# Swapping residues in a minibinder against a Pseudomonas DUF2513 domain-containing protein

Target sequence: MKRCLHFSAALLIYLEDTLDPLGADSYDLLNYFSDQLNAEEENEQALLQDRLSYHLAILEGAALIRGQTQEGDESLYYTLTWAGHDYLDAHRSDAPRSYAGLL

Starting binder sequence: SYEEARRRIQQYARDFLVDAMRDLMNLDEGELEELLRQIDALAAMPGLSPDQRRAVERLRRHAEANRDRARRRAARQ

Backbone model:
């Protein structure tokens, strides 16, 4: 699977806009992108889940986001790191103007 | 004792949250409606930690989103 800069920028913007100090878990992100991309069918959900998992892994591997578990469940909660904020500040124009047809 | 009862409630909530989050994407509309009723019952229990109350509300949000999506799929068929 290949890195998509548009999807990455959109993901980082979502985390920047998240008001909860714990950040967003993978279901928050899946629901957001499902709604933005109108990905309602089961096969579309599976593809989006795979694409999201891939980008979370590479963005965390690049230290642009940080995943942490929360006591009481197994969900990973993601926040932007300082480097993630710097990257987004420099690359905000990579975000798509419309999410329609991005996937 | 009060402390023992609180520990048991918190253990129940932890186990419930783990199981529900694991299974969430595999539930159909009816199962999601039952889960939402169980979430209401859990949220009403005394003794949950603040972290657990936040996790319960996150689970509710995810279950509602999945149920609403399942309803939209059914309406198209």
């Amino acid at each position: 699977m290949k890195r998509c800069l548009h999807f990455s920028a959109a993901l980082l913007i979502y985390l920047e806009d998240t008001l909860d100090p714990l950040g967003a878990d993978s279901y928050d992100l899946l629901n957001y992108f499902s709604d933005q991309l109108n990905a309602e069918e089961e096969n579309e959900q599976a593809l989006l889940q795979d694409r999201l998992s891939y980008h979370l892994a590479i963005l965390e591997g690049a230290a642009l986001i940080r995943g942490q578990t929360q006591e009481g469940d197994e969900s990973l909660y993601y926040t932007l790191t300082w480097a993630g904020h710097d990257y987004l500040d420099a690359h905000r124009s990579d975000a798509p103007r419309s999410y329609a047809g991005l996937l | 004792s009060y402390e023992e009862a609180r520990r048991r409630i918190q253990q129940y909530a932890r186990d419930f949250l783990v199981d529900a989050m694991r299974d969430l994407m595999n539930l159909d509309e009816g199962e999601l409606e039952e889960l939402l009723r169980q979430i209401d019952a859990l949220a009403a229990m005394p003794g949950l930690s603040p972290d657990q109350r936040r996790a319960v509300e996150r689970l509710r949000r995810h279950a509602e989103a999945n149920r609403d999506r399942a309803r939209r799929r059914a309406a198209r068929q």

Every structure here is predicted, and every verdict on binding is computed from those models rather than measured.

## Round 1: arginine 58 to asparagine, arginine 72 to tyrosine

Owing to these two swaps, the complex is predicted to weaken. On the binder's third helix, Arg58 rests against target Tyr77, while Arg72 forms salt bridges with target Asp35 and Glu40. The variant has no reliable pose, plausibly because neutral side chains cannot replace that charge pairing. The starting design remains the current lead.

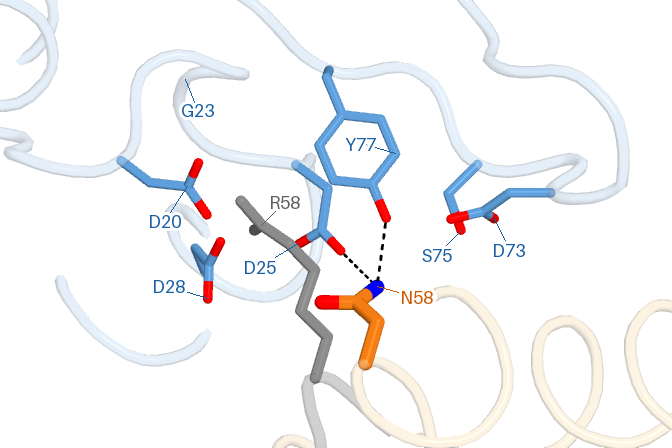
Arginine 58 to asparagine, with the old side chain gray, the new one orange, and target residues including Asp25, Asp28 and Tyr77 blue. Throughout, dashed lines are the polar contacts of just the one model drawn; the text goes by what most predictions agree on, which may be fewer bonds.

## Round 2: arginine 54 to glutamate, arginine 69 to methionine

When it comes to Glu54 and Met69, predicted binding gets worse. Binder Arg54 has no consistent partner, but Arg69 hydrogen bonds to target Asn31 and pairs with target Asp35. Methionine can reproduce neither interaction, which may be why the variant cannot be placed with confidence.

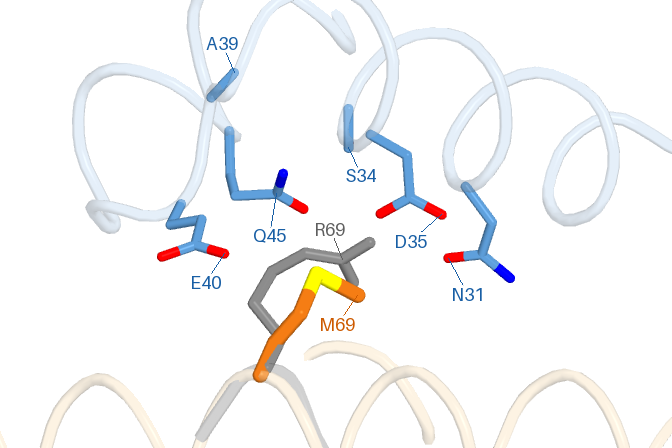
Arginine 69 to methionine, overlaid on the earlier pose near target Asn31, Asp35 and Glu40.

## Round 3: methionine 25 to phenylalanine, aspartate 51 to asparagine

Computed for Phe25 and Asn51: tighter binding to the target. In a binder loop, Phe25 takes over methionine's packing against target Tyr27 and Leu30, where a rigid ring may fit better. On helix 3, Asp51 only grazes the target, whereas Asn51 lies against target Gln70 and hydrogen bonds to the backbone of target Glu71. Shedding a negative charge beside this acidic loop probably helps.

Binder Gln52 also reaches target Gly72, while binder Leu24 and Arg76 lose some packing. Both swaps enter the current lead.

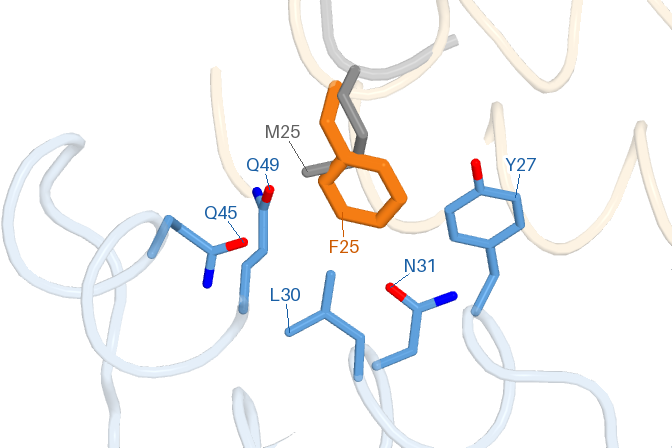
Methionine 25 to phenylalanine beside target Tyr27 and Leu30.

## Round 4: alanine 55 to lysine, arginine 58 to glutamine

Owing to Lys55 and Gln58, the modelled complex weakens sharply. In the current lead, Arg58 forms salt bridges with target Asp20, Asp25 and Asp28 and hydrogen bonds to the backbone of target Gly23. Glutamine has no charge to offer that cluster, and lysine may crowd the spot where binder Ala55 meets target Asp73. No dependable pose emerges to test either idea.

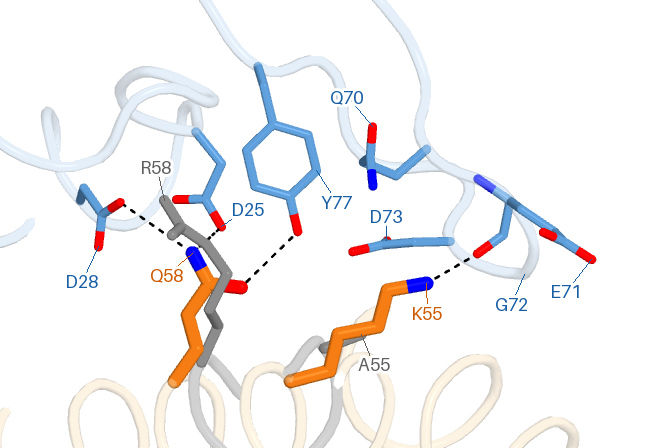
Arginine 58 to glutamine and alanine 55 to lysine near target Asp25, Asp28 and Asp73.

## Round 5: arginine 14 to asparagine, arginine 72 to histidine

With Asn14 and His72, predicted binding gets much worse, and the binder's placement is uncertain. Arg14, on binder helix 1, only brushes target Gly72 and Glu74, while binder Arg72 pairs with target Glu40. A shorter, mostly neutral histidine would probably lose that salt bridge.

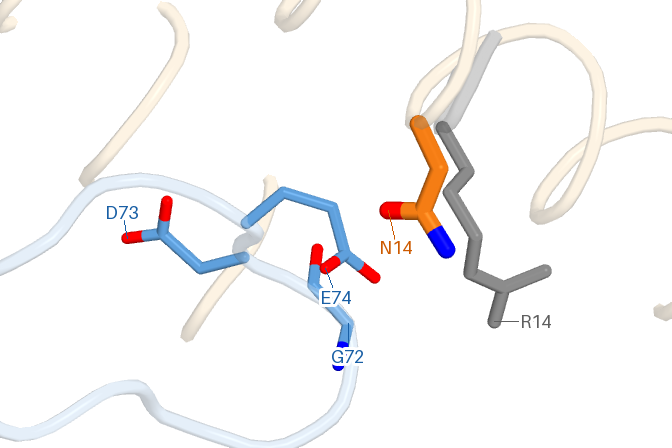
Arginine 14 to asparagine near target Gly72, Asp73 and Glu74.

## Round 6: phenylalanine 25 to tyrosine, arginine 76 to methionine

Computed for Tyr25 and Met76: far weaker binding, with no trustworthy pose. Methionine removes the charge that links the end of binder helix 3 to target Glu40 and Glu41. Tyrosine keeps the ring but adds a hydroxyl that could be costly to bury against target Tyr27 and Leu30. Either swap could be responsible.

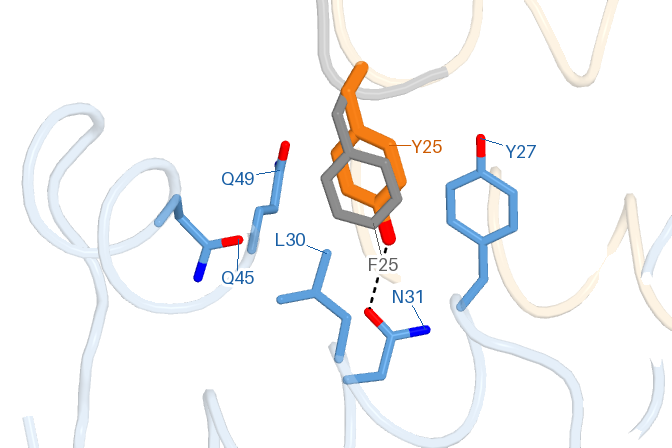
Phenylalanine 25 to tyrosine beside target Tyr27 and Leu30.

## Round 7: phenylalanine 25 to arginine, histidine 62 to lysine

Owing to Arg25 and Lys62, the complex is expected to weaken. On binder helix 3, His62 hydrogen bonds to target Asp25 and Asn31 and leans on target Tyr27 and Asp28. Flexible lysine may not mimic that compact ring, and Arg25 brings charge to a hydrophobic contact. The new contacts are unresolved.

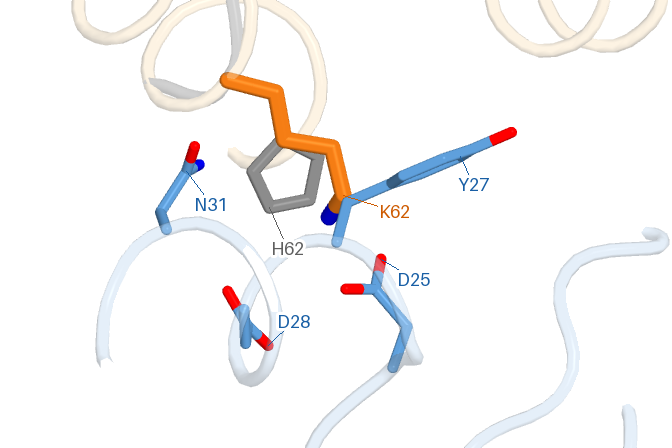
Histidine 62 to lysine, overlaid on the earlier pose near target Asp25, Tyr27, Asp28 and Asn31.

## Round 8: valine 18 to asparagine, arginine 58 to methionine

Now, when it comes to Asn18 and Met58, modelled binding gets much worse, and no clear pose appears. Val18, on binder helix 1, touches target Glu74. The likelier loss is binder Arg58, since methionine offers a long side chain but nothing to balance the target's aspartates.

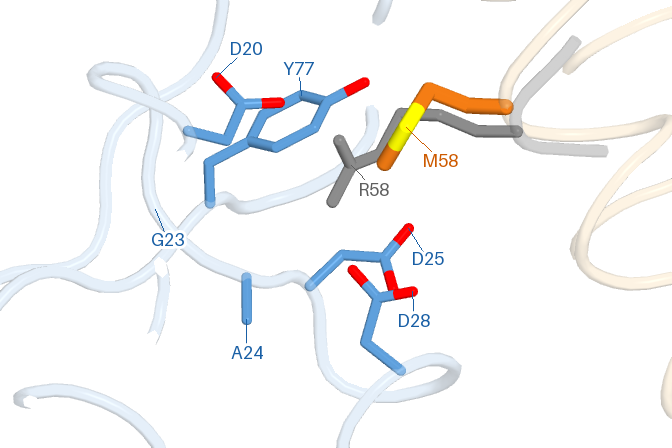
Arginine 58 to methionine among target Asp20, Asp25, Asp28 and Tyr77.

## Round 9: asparagine 51 to threonine, arginine 58 to lysine

Computed for Thr51 and Lys58: weaker binding, without a settled pose. Lysine keeps the charge, but may not span several target aspartates as arginine's broad guanidinium group does. Threonine may also be too short to reach the backbone of target Glu71.

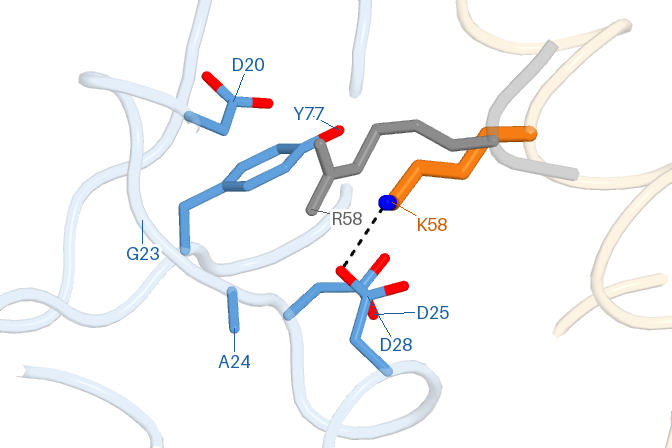
Arginine 58 to lysine among target Asp20, Asp25 and Asp28.

## Round 10: leucine 17 to alanine, arginine 73 to lysine

Owing to Ala17 and Lys73, the predicted complex weakens greatly and its geometry becomes unreliable. Arg73, on binder helix 3, hydrogen bonds to the backbone of target Glu40, which lysine might miss. Binder Leu17 hardly meets target Gly72, though trimming it could loosen the packing around helix 1.

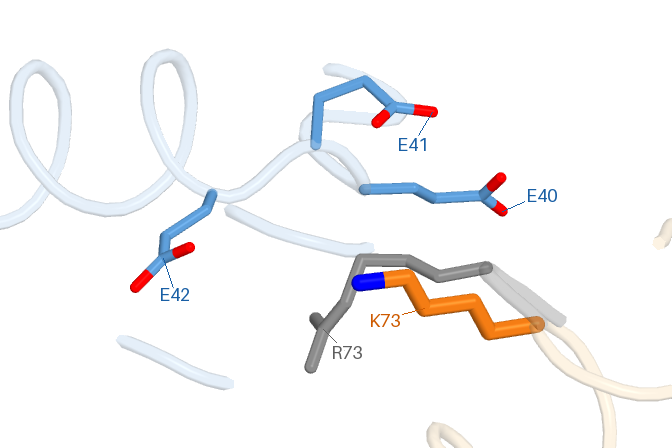
Arginine 73 to lysine beside target Glu40, Glu41 and Glu42.

## Round 11: phenylalanine 25 to alanine, arginine 72 to methionine

As for Ala25 and Met72, predicted binding gets much worse. The binder gives up both the ring that covers target Tyr27 and Leu30 and a charge that pairs with target Glu40. Both losses may matter, but there is no convincing pose to inspect.

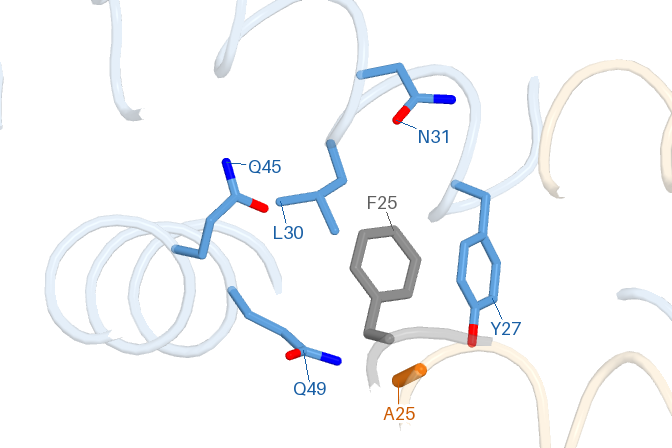
Phenylalanine 25 to alanine beside target Tyr27 and Leu30.

## Round 12: valine 18 to threonine, asparagine 66 to serine

Computed for Thr18 and Ser66: tighter binding. The local contacts don't explain it, since Thr18 touches target Glu74 less than valine does, and Ser66, on helix 3, loses asparagine's faint contact with target Asn31.

The binder may instead settle a little differently. Its Leu24 regains target Tyr27, its Phe25 reaches target Gln49, and its Gln52 hydrogen bonds to the backbone of target Gly72, although its Arg58 releases target Gly23. This variant becomes the current lead.

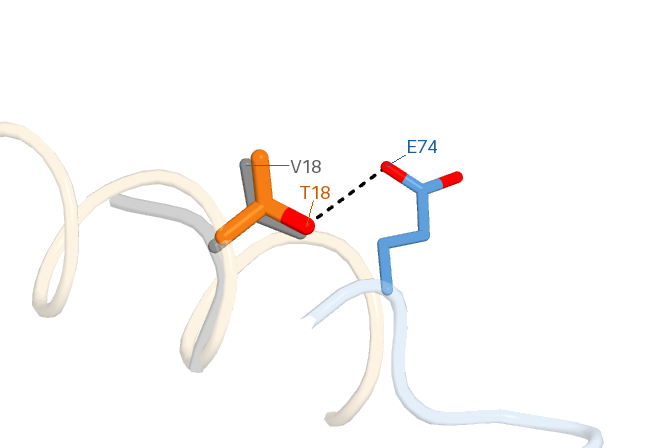
Valine 18 to threonine beside target Glu74.

## Round 13: arginine 73 to lysine, arginine 76 to lysine

Owing to the two lysines, the modelled complex weakens. Binder Lys73 loses arginine's hydrogen bond to the backbone of target Glu40 and only skims that loop. Binder Lys76 keeps a salt bridge to target Glu40 but not Glu41, and a regained bridge from binder Arg72 to target Asp35 does not compensate. Net charge is unchanged, so arginine's reach and hydrogen bonding seem to matter.

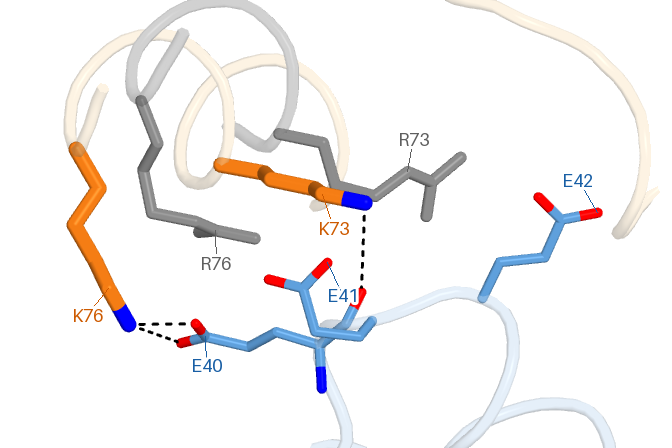
Arginines 73 and 76 to lysine beside target Glu40, Glu41 and Glu42.

## Round 14: leucine 36 to phenylalanine, proline 50 to glutamate

Now, with Phe36 and Glu50, predicted binding gets much better. Neither position has a steady target contact before or after, so the effect is presumably indirect. Phenylalanine might improve packing around binder helix 2, and glutamate might alter the start of helix 3.

Binder Phe25 gains target Asn31 and Ser34 while leaving Gln49, and binder Arg58 recovers its bond to target Gly23. Binder Met21 loses its backbone hydrogen bond to target Tyr27, and binder His62 leaves target Asp28. Both swaps join the current lead.

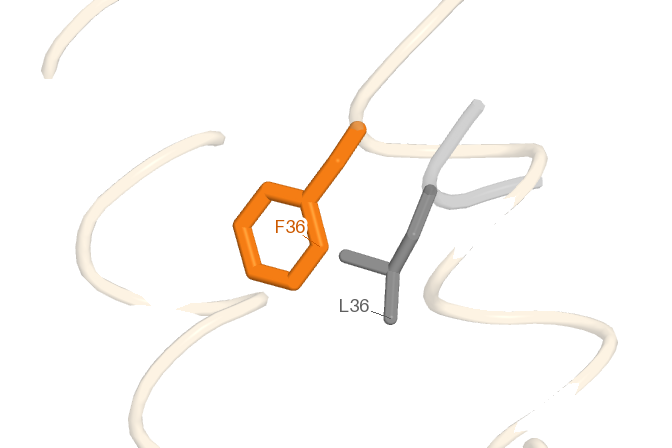
Leucine 36 to phenylalanine, with no target residue close enough to draw.

## Round 15: arginine 14 to glycine, phenylalanine 25 to histidine

Computed for Gly14 and His25: far weaker binding. Binder Phe25 spreads across target Tyr27, Leu30, Asn31, Ser34 and Gln45, whereas His25 makes only a hydrogen bond to target Tyr27, apparently a poor trade. Gly14 loses arginine's contact with target Glu74 and may destabilize helix 1. Hydrogen bonds to the target backbone at Gly23 and Gly72 also disappear.

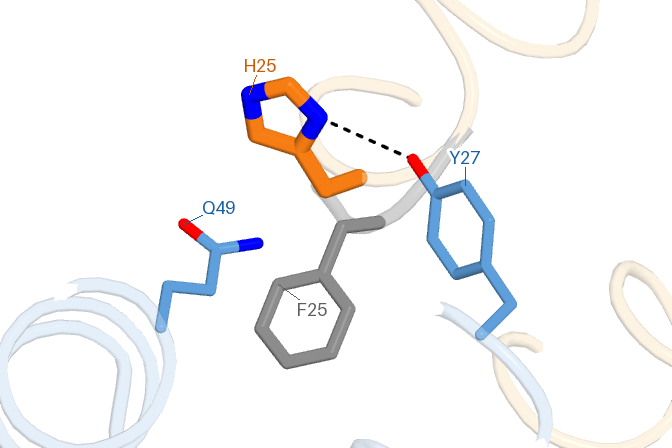
Phenylalanine 25 to histidine near target Tyr27 and Gln49, with the old binder overlaid on the new pose.

## Round 16: phenylalanine 25 to valine, arginine 58 to methionine

Owing to Val25 and Met58, the complex is predicted to weaken severely, with no credible pose. Valine is probably too small to cover the patch around target Tyr27, and methionine cannot form salt bridges with the target's aspartates.

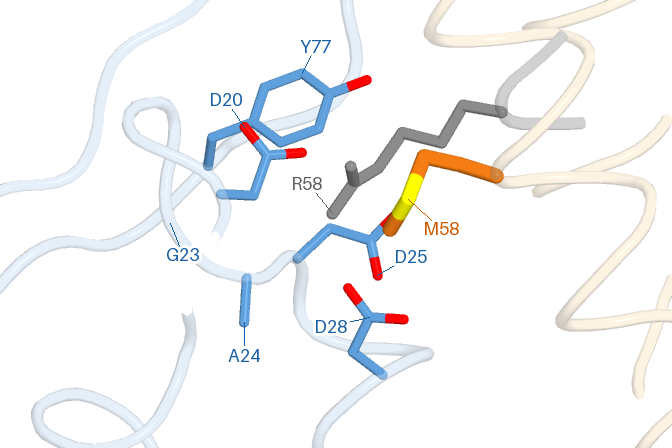
Arginine 58 to methionine near target Asp20, Gly23, Asp25 and Asp28.

## Round 17: phenylalanine 25 to methionine, asparagine 51 to aspartate

When it comes to Met25 and Asp51, computed binding gets much worse, and the pose becomes uncertain. This undoes round 3, removing the ring and returning a negative charge beside target Glu71. The pair evidently still matters, though their separate shares remain unknown.

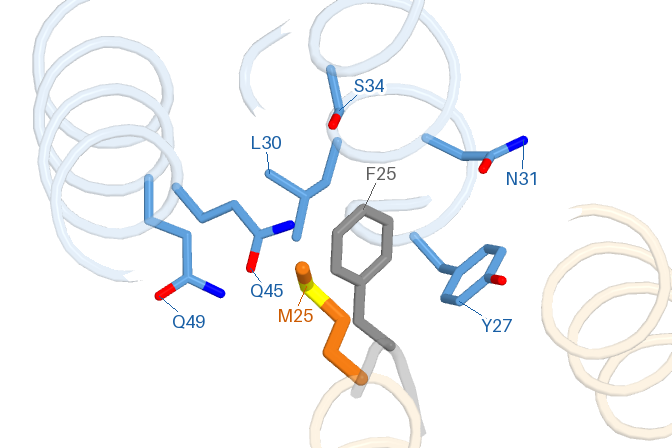
Phenylalanine 25 to methionine, overlaid on the earlier pose near target Tyr27, Leu30 and Ser34.

## The final design and what this target wants

The best design comes from round 14 and is predicted to bind far better than the start. It carries Thr18, Phe25, Phe36, Glu50, Asn51 and Ser66. In its confidently modelled interface, Thr18 hydrogen bonds to target Glu74, and Ser66 to target Tyr27.

Final binder sequence: SYEEARRRIQQYARDFLTDAMRDLFNLDEGELEELFRQIDALAAMPGLSENQRRAVERLRRHAEASRDRARRRAARQ

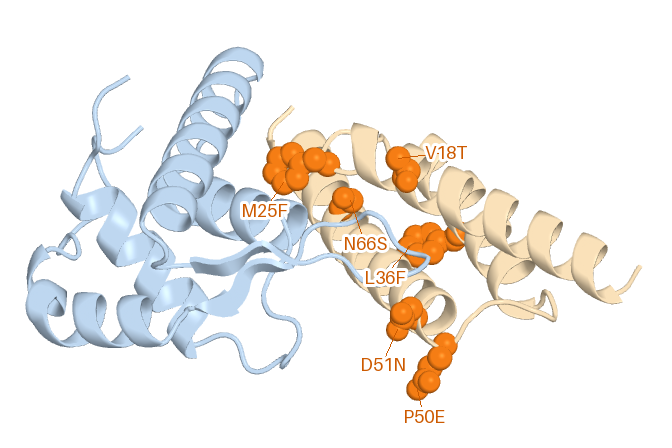
The final complex, with the target pale blue, the binder pale orange and the changed side chains as orange spheres.

Every round pairs two swaps, so preferences at single positions are inferences. The predictions favor arginine against the target's acidic patches, especially at binder position 58, facing target Asp20, Asp25 and Asp28. They also favor keeping binder arginines 69, 72, 73 and 76 toward target Asp35 and the Glu40 loop. Around target Tyr27, they favor phenylalanine at binder position 25, supported by histidine at 62. Along target Gln70 to Gly72, they favor neutral amides at binder positions 51 and 52 that can bond to the backbone.

The models argue against neutralizing those arginines or shortening them to lysine, against smaller or more polar residues at 25, and against pairing Met25 with Asp51. They also favor keeping Phe36 and Glu50 together, even though neither steadily touches the target.